# Editing a helical minibinder against a UPF0231 family protein

The target is a UPF0231 family protein from Oceanospirillaceae, possibly a single domain of it.

Target sequence: MDYRFFYNERQLPCARLSMDHEAFGLWLTDELGADTEQLSRLLQAITSLEQGQQTDFQWQGRDFLLRLTRDDAEVIALVLLQDHSLEELEGEDLEFYDAESFAACGLDDFKELLSEWQEFLLD

Starting design: NNDDDDDRRRRRKPYYLRLIVRTIVRMVNFLEEHAPDGRLSPKELKKFLKMYRILVAAIERVAQ

Modelled complex:
């Protein structure tokens, strides 16, 4: 994944991802932000998924749902999930989703993204 | 604190405005492709109504 981390003019941490991963950037910037306690909880959840201690993990923010499995990570804009179960969404035509509203990657790549974000926040 | 909340609202608003525009364009294109005679099948109507619900939800988010 190609990404750029920076502080904006108001000194808030921002992430910009490209190549169909833009929703991860919006999620990092507007949902997770500099919340290092939540970041630590997410990294612990990833370890639990890797070790088989759970099969899935979800975190619903204000605007996006994060969905993790042993193999994959997904960010989905909540406005796309109206009155539908998460299982119904998986059967839908993804052509309704754009890169700012839905992104997916492997769990290993997502773990690396979070680790790089953590390092950025510590600088 | 209030400055951080205002900054998040300012950053969310442009996302939702972009989503509104894209959704309107998708709705228009859908009708031109599927209903030139003014009719939609039940399956097509379901897809159109989903786009409508997304549009309404995005507008509500801008209003917050």
């Amino acid at each position: 994944m190609d990404y750029r981390f920076f502080y904006n003019e108001r000194q808030l941490p921002c992430a910009r991802l490209s190549m169909d991963h833009e929703a991860f950037g919006l999620w990092l910037t507007d949902e997770l932000g500099a919340d290092t306690e939540q970041l630590s909880r997410l990294l612990q959840a990833i370890t639990s998924l890797e070790q088989g201690q759970q099969t899935d993990f979800q975190w619903q923010g204000r605007d996006f749902l994060l969905r993790l499995t042993r193999d994959d990570a997904e960010v989905i804009a909540l406005v796309l999930l109206q009155d539908h179960s998460l299982e119904e969404l998986e059967g839908e035509d993804l052509e309704f989703y754009d890169a700012e509203s839905f992104a997916a990657c492997g769990l290993d790549d997502f773990k690396e993204l979070l680790s790089e974000w953590q390092e950025f926040l510590l600088d | 604190n209030n400055d951080d909340d205002d900054d998040r609202r300012r950053r969310r608003k442009p996302y939702y405005l972009r989503l509104i525009v894209r959704t309107i364009v998708r709705m228009v294109n859908f009708l031109e492709e599927h209903a030139p005679d003014g009719r939609l099948s039940p399956k097509e109507l379901k897809k159109f109504l989903k786009m409508y619900r997304i549009l309404v939800a995005a507008i509500e988010r801008v209003a917050q």

The 64-residue binder meets the target with two helices. Along helix 1, the binder's Arg11, Arg12, Arg18 and Arg22 form salt bridges with the target's Asp30, Asp63, Glu100 and Asp98, while binder Tyr15 and Tyr16 rest between these charges. Helix 2 covers the target's Val79, Leu80 and Phe96.

All structures and binding changes here are computational predictions, not experimental observations. Each candidate is made from the current lead, initially the starting design, and compared with it. Edited residues are always the binder's.

## Tyr16→Phe

Tyr16, in helix 1, lies against target Asp63 and hydrogen-bonds to it. The variant's predicted grip on the target is looser than before, so the starting design stays. Phenylalanine keeps the contact but loses the hydrogen bond, which suggests that the hydroxyl matters beside this carboxylate.

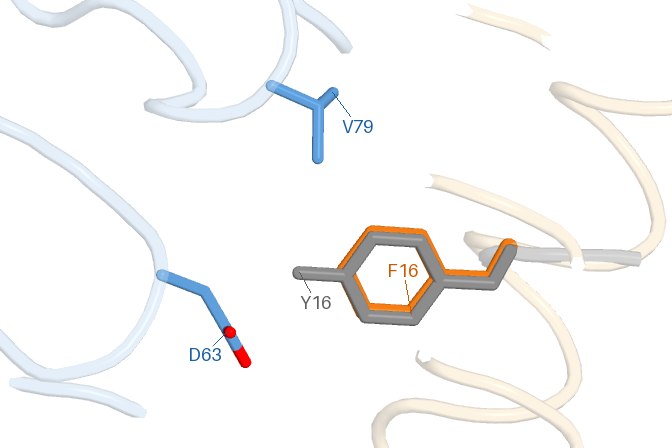
Tyr16→Phe near target Asp63 and Val79, with the old side chain gray, the new one orange and target residues blue. Here and below, any dashes link polar atoms that lie close in one sampled model; the text follows the consensus of the predictions, so the two can differ.

## Asp3→Val/Tyr15→Phe

Asp3, near the start of helix 1, has no lasting target contact. Tyr15 nestles against target Leu26, Phe64 and Glu100 and hydrogen-bonds to Ser101. The pair improves predicted affinity and becomes the current lead.

Val3 reaches target Leu12, and Phe15 keeps the packing without the hydrogen bond. Binder Asp7 and Arg8 gain hydrogen bonds to target Asn8 and the Asp30 backbone. Better nonpolar matching may help, but neither edit can be credited alone.

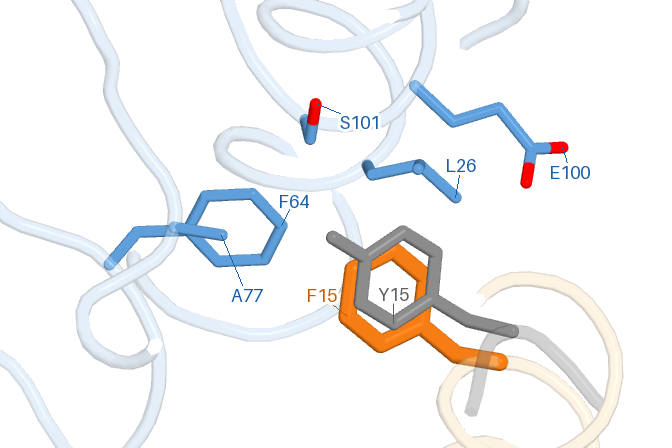
Tyr15→Phe with target Leu26, Phe64, Ala77, Glu100 and Ser101.

## Leu19→Phe/Ile54→Val

Leu19 in helix 1 only grazes target Val79 and Asp98, and Ile54 in helix 2 rests on Leu80. Predicted binding stays about level, and the lead is unchanged. Phe19 reaches target Val79, Leu80 and Ser101, and Val54 still meets Leu80, but binder Tyr16 loses Val79. Packing may simply be redistributed.

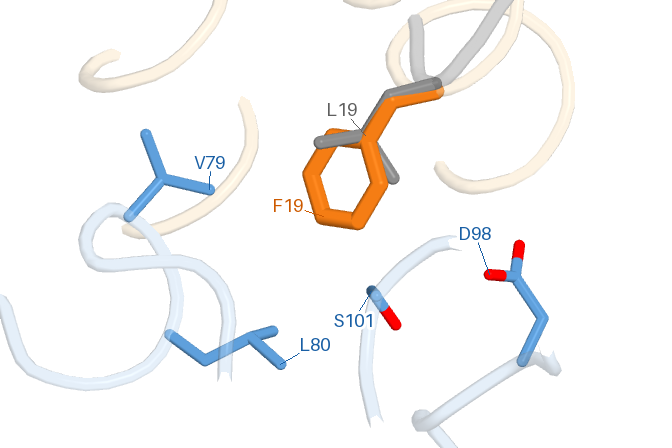
Leu19→Phe with target Val79, Leu80, Asp98 and Ser101.

## Arg22→Met/Ile54→Glu

Arg22 in helix 1 bridges target Asp98 and Glu100, while Ile54 touches Leu80. In modelled binding, the advantage goes to the current lead. Met22 still touches Asp98 but forms no salt bridge, and Glu54 sits against target Leu80 and Gln82. Losing a cation beside acids and placing a carboxylate against leucine could each be costly.

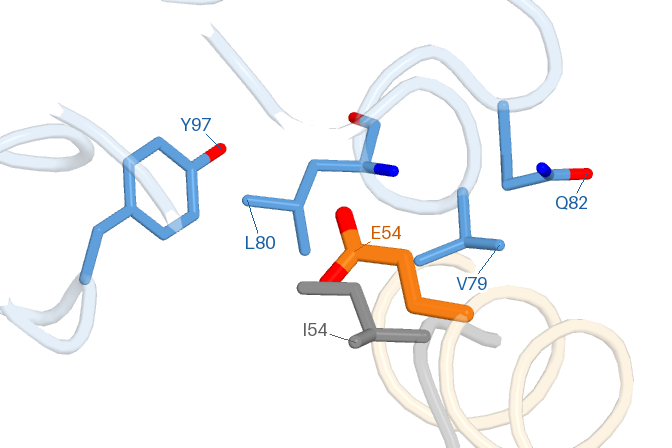
Ile54→Glu with target Val79, Leu80, Gln82 and Tyr97.

## Lys43→Arg

Lys43 in helix 2 forms a salt bridge with target Glu92. Predicted affinity is essentially neither gained nor lost, so lysine stays. Arginine only brushes Glu92, suggesting that this particular bridge is dispensable, at least while the positive charge remains.

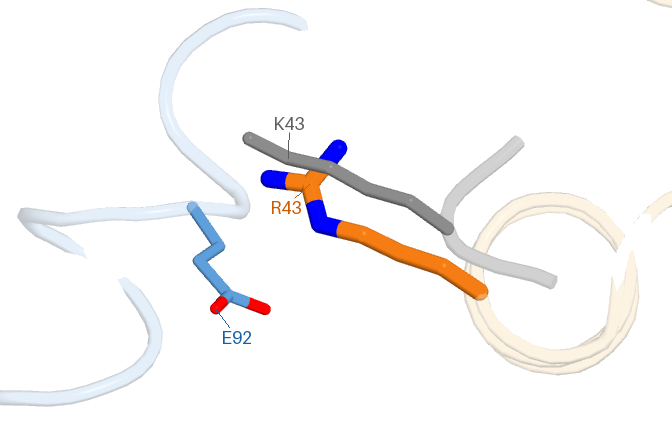
Lys43→Arg beside target Glu92.

## Arg26→Lys/Lys50→Ile

Arg26 in helix 1 lies against target Phe96, hydrogen-bonds to its backbone and pairs with Asp98. Lys50 in helix 2 hydrogen-bonds to the target's Leu80 backbone. The computed result is no net effect on binding, and neither edit is kept.

Lys26 retains Asp98 and moves its hydrogen bond to the target's Tyr97 backbone. Ile50 trades its polar contact for target Ser85, Leu86 and Leu89, perhaps an even exchange.

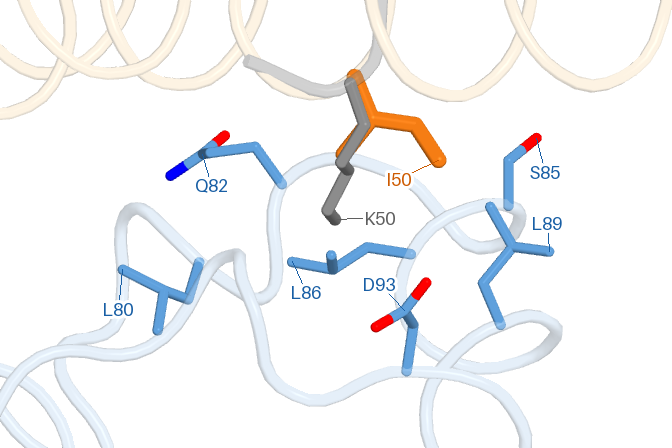
Lys50→Ile with target Leu80, Gln82, Ser85, Leu86, Leu89 and Asp93.

## Tyr16→His/Arg18→Met

In the current lead, Tyr16 hydrogen-bonds to target Asp63 and also touches Val79. Arg18, further along helix 1, pairs with target Glu100. This variant's predicted grip is looser, and it is set aside. His16 keeps only a contact with Asp63, and Met18 touches Glu100 without a charge to offer. Either lost polar interaction could account for the decline.

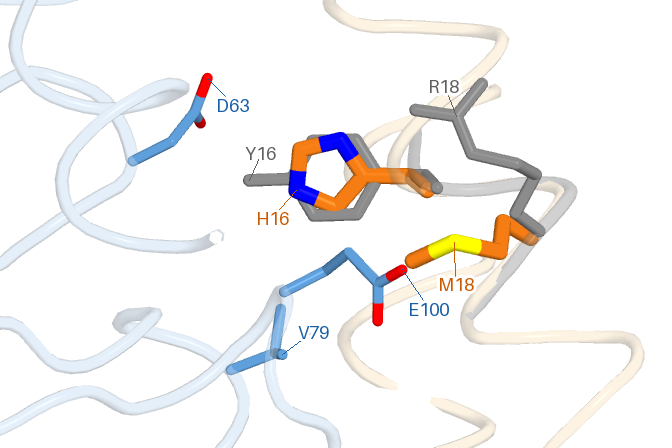
Tyr16→His/Arg18→Met with target Asp63, Val79 and Glu100.

## Lys43→Glu/Ala57→Val

Both sites are in helix 2, where Lys43 pairs with target Glu92 and Ala57 rests on Val79. The edits weaken predicted affinity and are dropped. Glu43 makes no lasting contact and may be repelled by the nearby acids. Val57 still meets Val79, but binder Tyr16 no longer does, hinting at crowding.

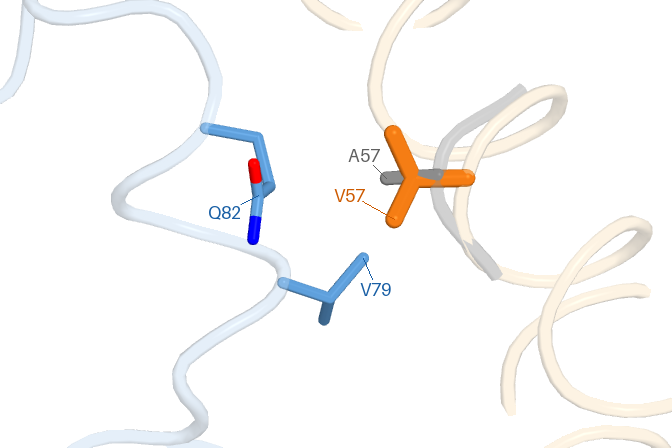
Ala57→Val with target Val79 and Gln82.

## Arg22→Tyr

Arg22 lies along target Asp98 and forms salt bridges with it and Glu100. Modelled binding holds roughly level, so the lead stands. Tyr22 rests against Asp98 and hydrogen-bonds to its backbone, while binder Arg26 loses Asp98, and Lys47 and Met51 lose target Phe96. The contacts do not fully explain the tie, but charge at position 22 appears replaceable.

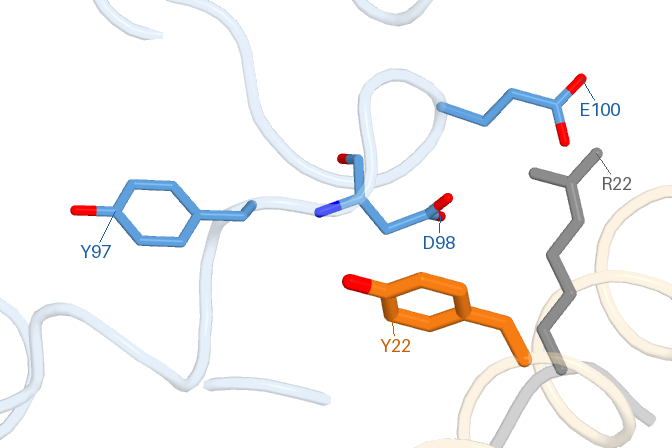
Arg22→Tyr with target Tyr97, Asp98 and Glu100.

## Arg26→Lys

Arg26 engages the target's Phe96, including its backbone, and Asp98. Against the current lead, predicted binding is about a tie, and arginine remains. Lysine keeps the Phe96 packing and hydrogen bond but not the salt bridge, which therefore seems to add little.

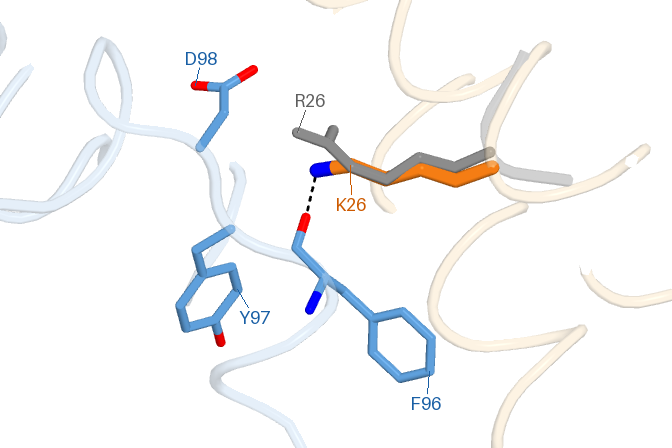
Arg26→Lys with target Phe96, Tyr97 and Asp98.

## Tyr16→Gly/Lys43→Leu

Tyr16 contacts target Asp63 and Val79, and Lys43 pairs with Glu92. Much of the predicted affinity is lost, and the candidate is discarded. It cannot be placed reliably on the target, so its contacts are unknown. Glycine removes the ring and hydroxyl and tends to destabilize helices, although the lost charge at position 43 may contribute too.

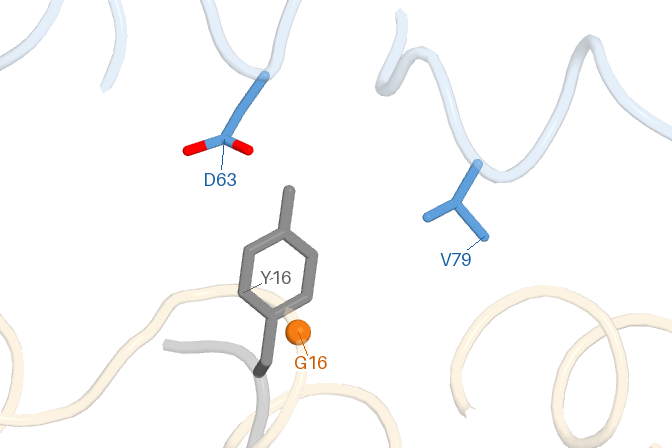
Tyr16→Gly with target Asp63 and Val79.

## Lys47→Arg

Lys47 in helix 2 touches target Glu92 and Phe96 and pairs with Glu95. The edit has no net effect on computed binding and is not kept. Arginine preserves the salt bridge without the packing, so charge may matter more than shape here.

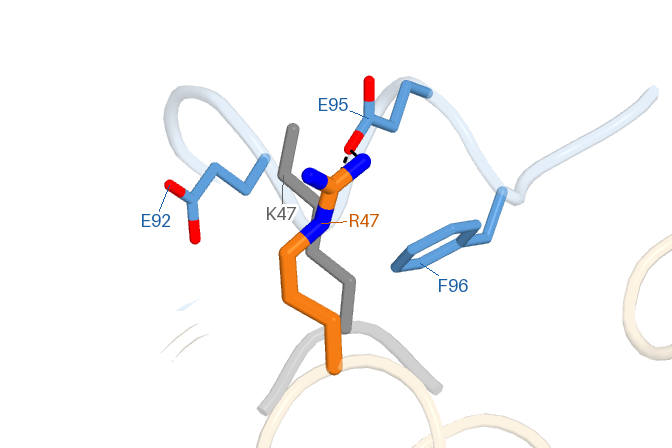
Lys47→Arg with target Glu92, Glu95 and Phe96.

## Asp7→Ile/Tyr16→Trp

Asp7 in helix 1 hydrogen-bonds to target Asn8 and touches Leu12, while Tyr16 spans Asp63 and Val79. The predicted grip is far looser, leaving the lead in place. No dependable bound arrangement emerges. Isoleucine cannot make the aspartate's hydrogen bond, and tryptophan may be too bulky for the tyrosine's site.

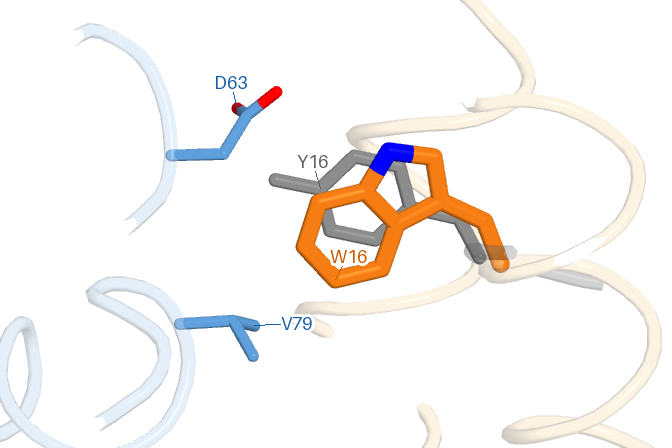
Tyr16→Trp with target Asp63 and Val79.

## Arg22→Lys/Ala58→Ser

Arg22 bridges target Asp98 and Glu100, and Ala58 in helix 2 just skims Val79. Together the edits improve predicted affinity, making this the current lead. Lys22 keeps the same salt bridges, and Ser58 remains at the fringe of Val79. The contacts explain neither the gain nor which edit supplies it.

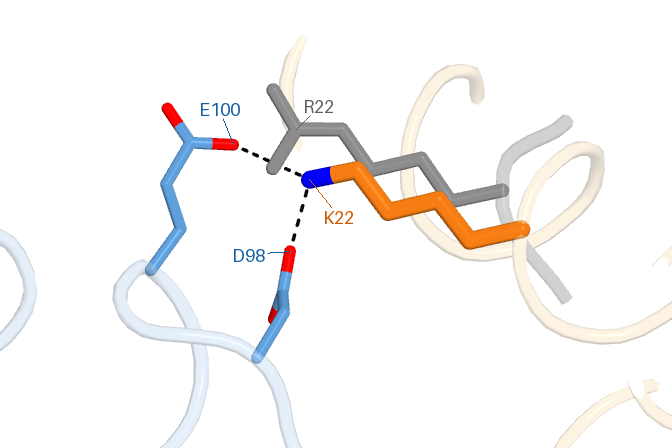
Arg22→Lys with target Asp98 and Glu100.

## Asp4→Glu

Asp4, near the start of helix 1, scarcely reaches target Leu12. Predicted binding rises, and the candidate takes over as the current lead. Glu4 settles against Leu12 as binder Val3 leaves it, and binder Asp7 gains contact with target Arg10. The extra methylene probably supplies useful reach without changing the charge.

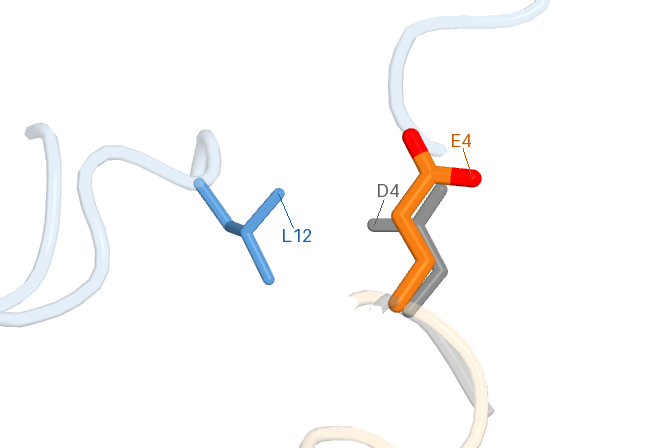
Asp4→Glu beside target Leu12.

## Arg26→Lys/Glu33→Lys

Arg26 rests on target Phe96 and hydrogen-bonds to its backbone. Glu33, later in helix 1, has no persistent partner on the target. Modelled binding comes out about even, so the lead stays. Lys26 reproduces the arginine's contacts and Lys33 finds none, suggesting that extra positive charge does little away from the interface.

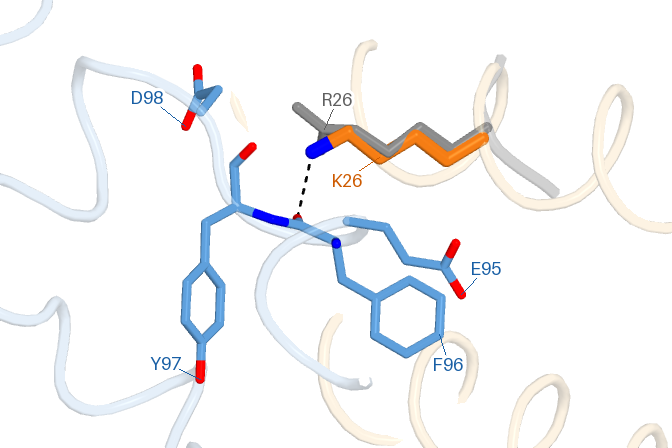
Arg26→Lys with target Glu95, Phe96, Tyr97 and Asp98.

## Lys22→Arg/Arg26→Lys

Lys22 pairs with target Asp98 and Glu100, and Arg26 holds Phe96. Predicted affinity is neither appreciably gained nor lost, and the swap is not adopted. Both positions keep their contacts, and binder Asp5 gains a salt bridge with target Arg62. The two cations seem largely interchangeable, which cautions against crediting Lys22 alone for the earlier gain.

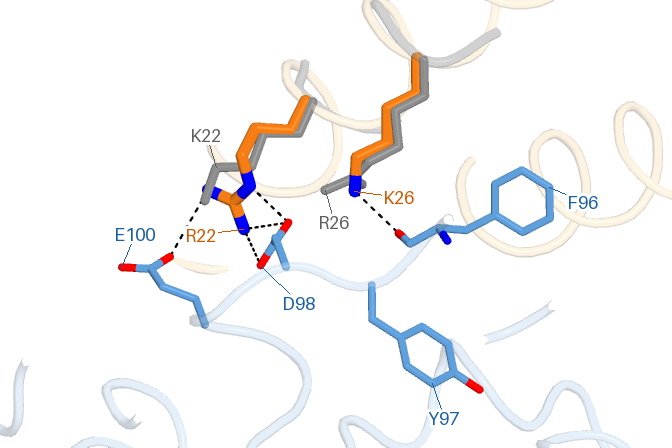
Lys22→Arg/Arg26→Lys with target Phe96, Tyr97, Asp98 and Glu100.

## Tyr16→Trp/Arg53→Ser

Tyr16 engages target Asp63 and Val79, and Arg53 in helix 2 lies against Gln82. What follows is a large impairment of predicted binding, and the lead is retained. The bound position is too uncertain to assign contacts. Tryptophan is common to this candidate and the earlier one with Asp7→Ile, making it the likelier cause, though it is never tested alone.

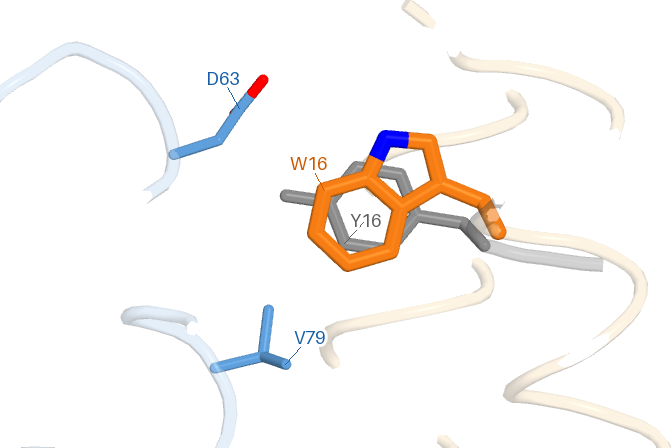
Tyr16→Trp near target Asp63 and Val79.

## Arg18→Glu/Lys22→Arg

Arg18 and Lys22 both pair with target Glu100, and Lys22 also binds Asp98. The variant's predicted grip is looser, so it is not carried forward. Glu18 has no stable contact, and Arg22 keeps only Asp98, leaving Glu100 without these partners. Since Arg22 is tolerated in the Lys22→Arg/Arg26→Lys candidate, repulsion from Glu18 is the likelier explanation.

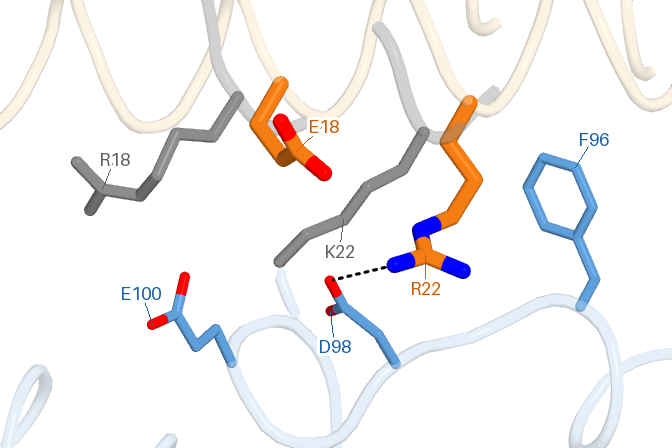
Arg18→Glu/Lys22→Arg with target Phe96, Asp98 and Glu100.

## The resulting design

The best design carries Asp3→Val/Asp4→Glu/Tyr15→Phe/Arg22→Lys/Ala58→Ser. Its predicted binding is far better than the starting design's, and its interface is modelled with confidence.

Final sequence: NNVEDDDRRRRRKPFYLRLIVKTIVRMVNFLEEHAPDGRLSPKELKKFLKMYRILVASIERVAQ

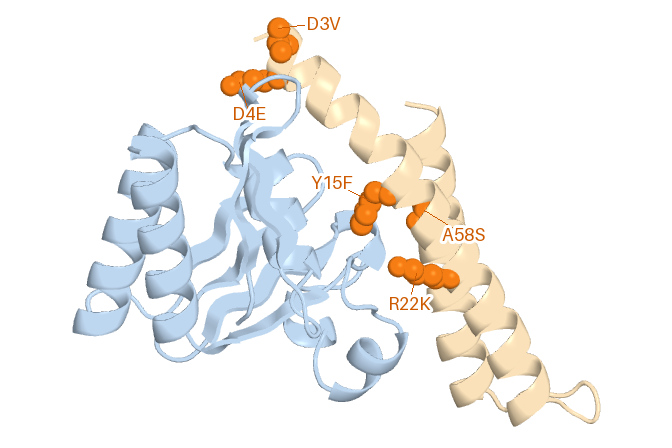
The whole final complex, with the target pale blue, the binder pale orange and side chains that differ from the start as orange spheres.

## What this target wants from a binder

The predictions favor a binder that offers cations to the target's acids and nonpolar side chains to the patches between them. Binder position 16 appears especially demanding: tyrosine hydrogen-bonds to target Asp63 while touching Val79, and every candidate replacing it fares worse. Beside it, Phe15 suits target Leu26 and Phe64. At the start of helix 1, glutamate is preferred to aspartate at position 4, against target Leu12.

Binder Arg18 is favored opposite target Glu100. Lysine or arginine serves at 22, facing Asp98 and Glu100, where tyrosine is also tolerated. Either cation works at 26 and 47, near target Phe96 and Glu95. On helix 2, the models favor a nonpolar residue at 54 against target Leu80, and tentatively a small one at 57 against Val79. Binder Arg11, Arg12 and Arg61 supply salt bridges to target Asp30 and Asp63, but their importance is untested.

The predictions argue against losing the hydroxyl at binder position 16, and more strongly against glycine or tryptophan there. They also disfavor acids at 18, 43 and 54. Apart from the hydroxyl, these warnings rest on paired edits. Extra contacts alone, such as those of Phe19 or Ile50, do not guarantee better predicted binding.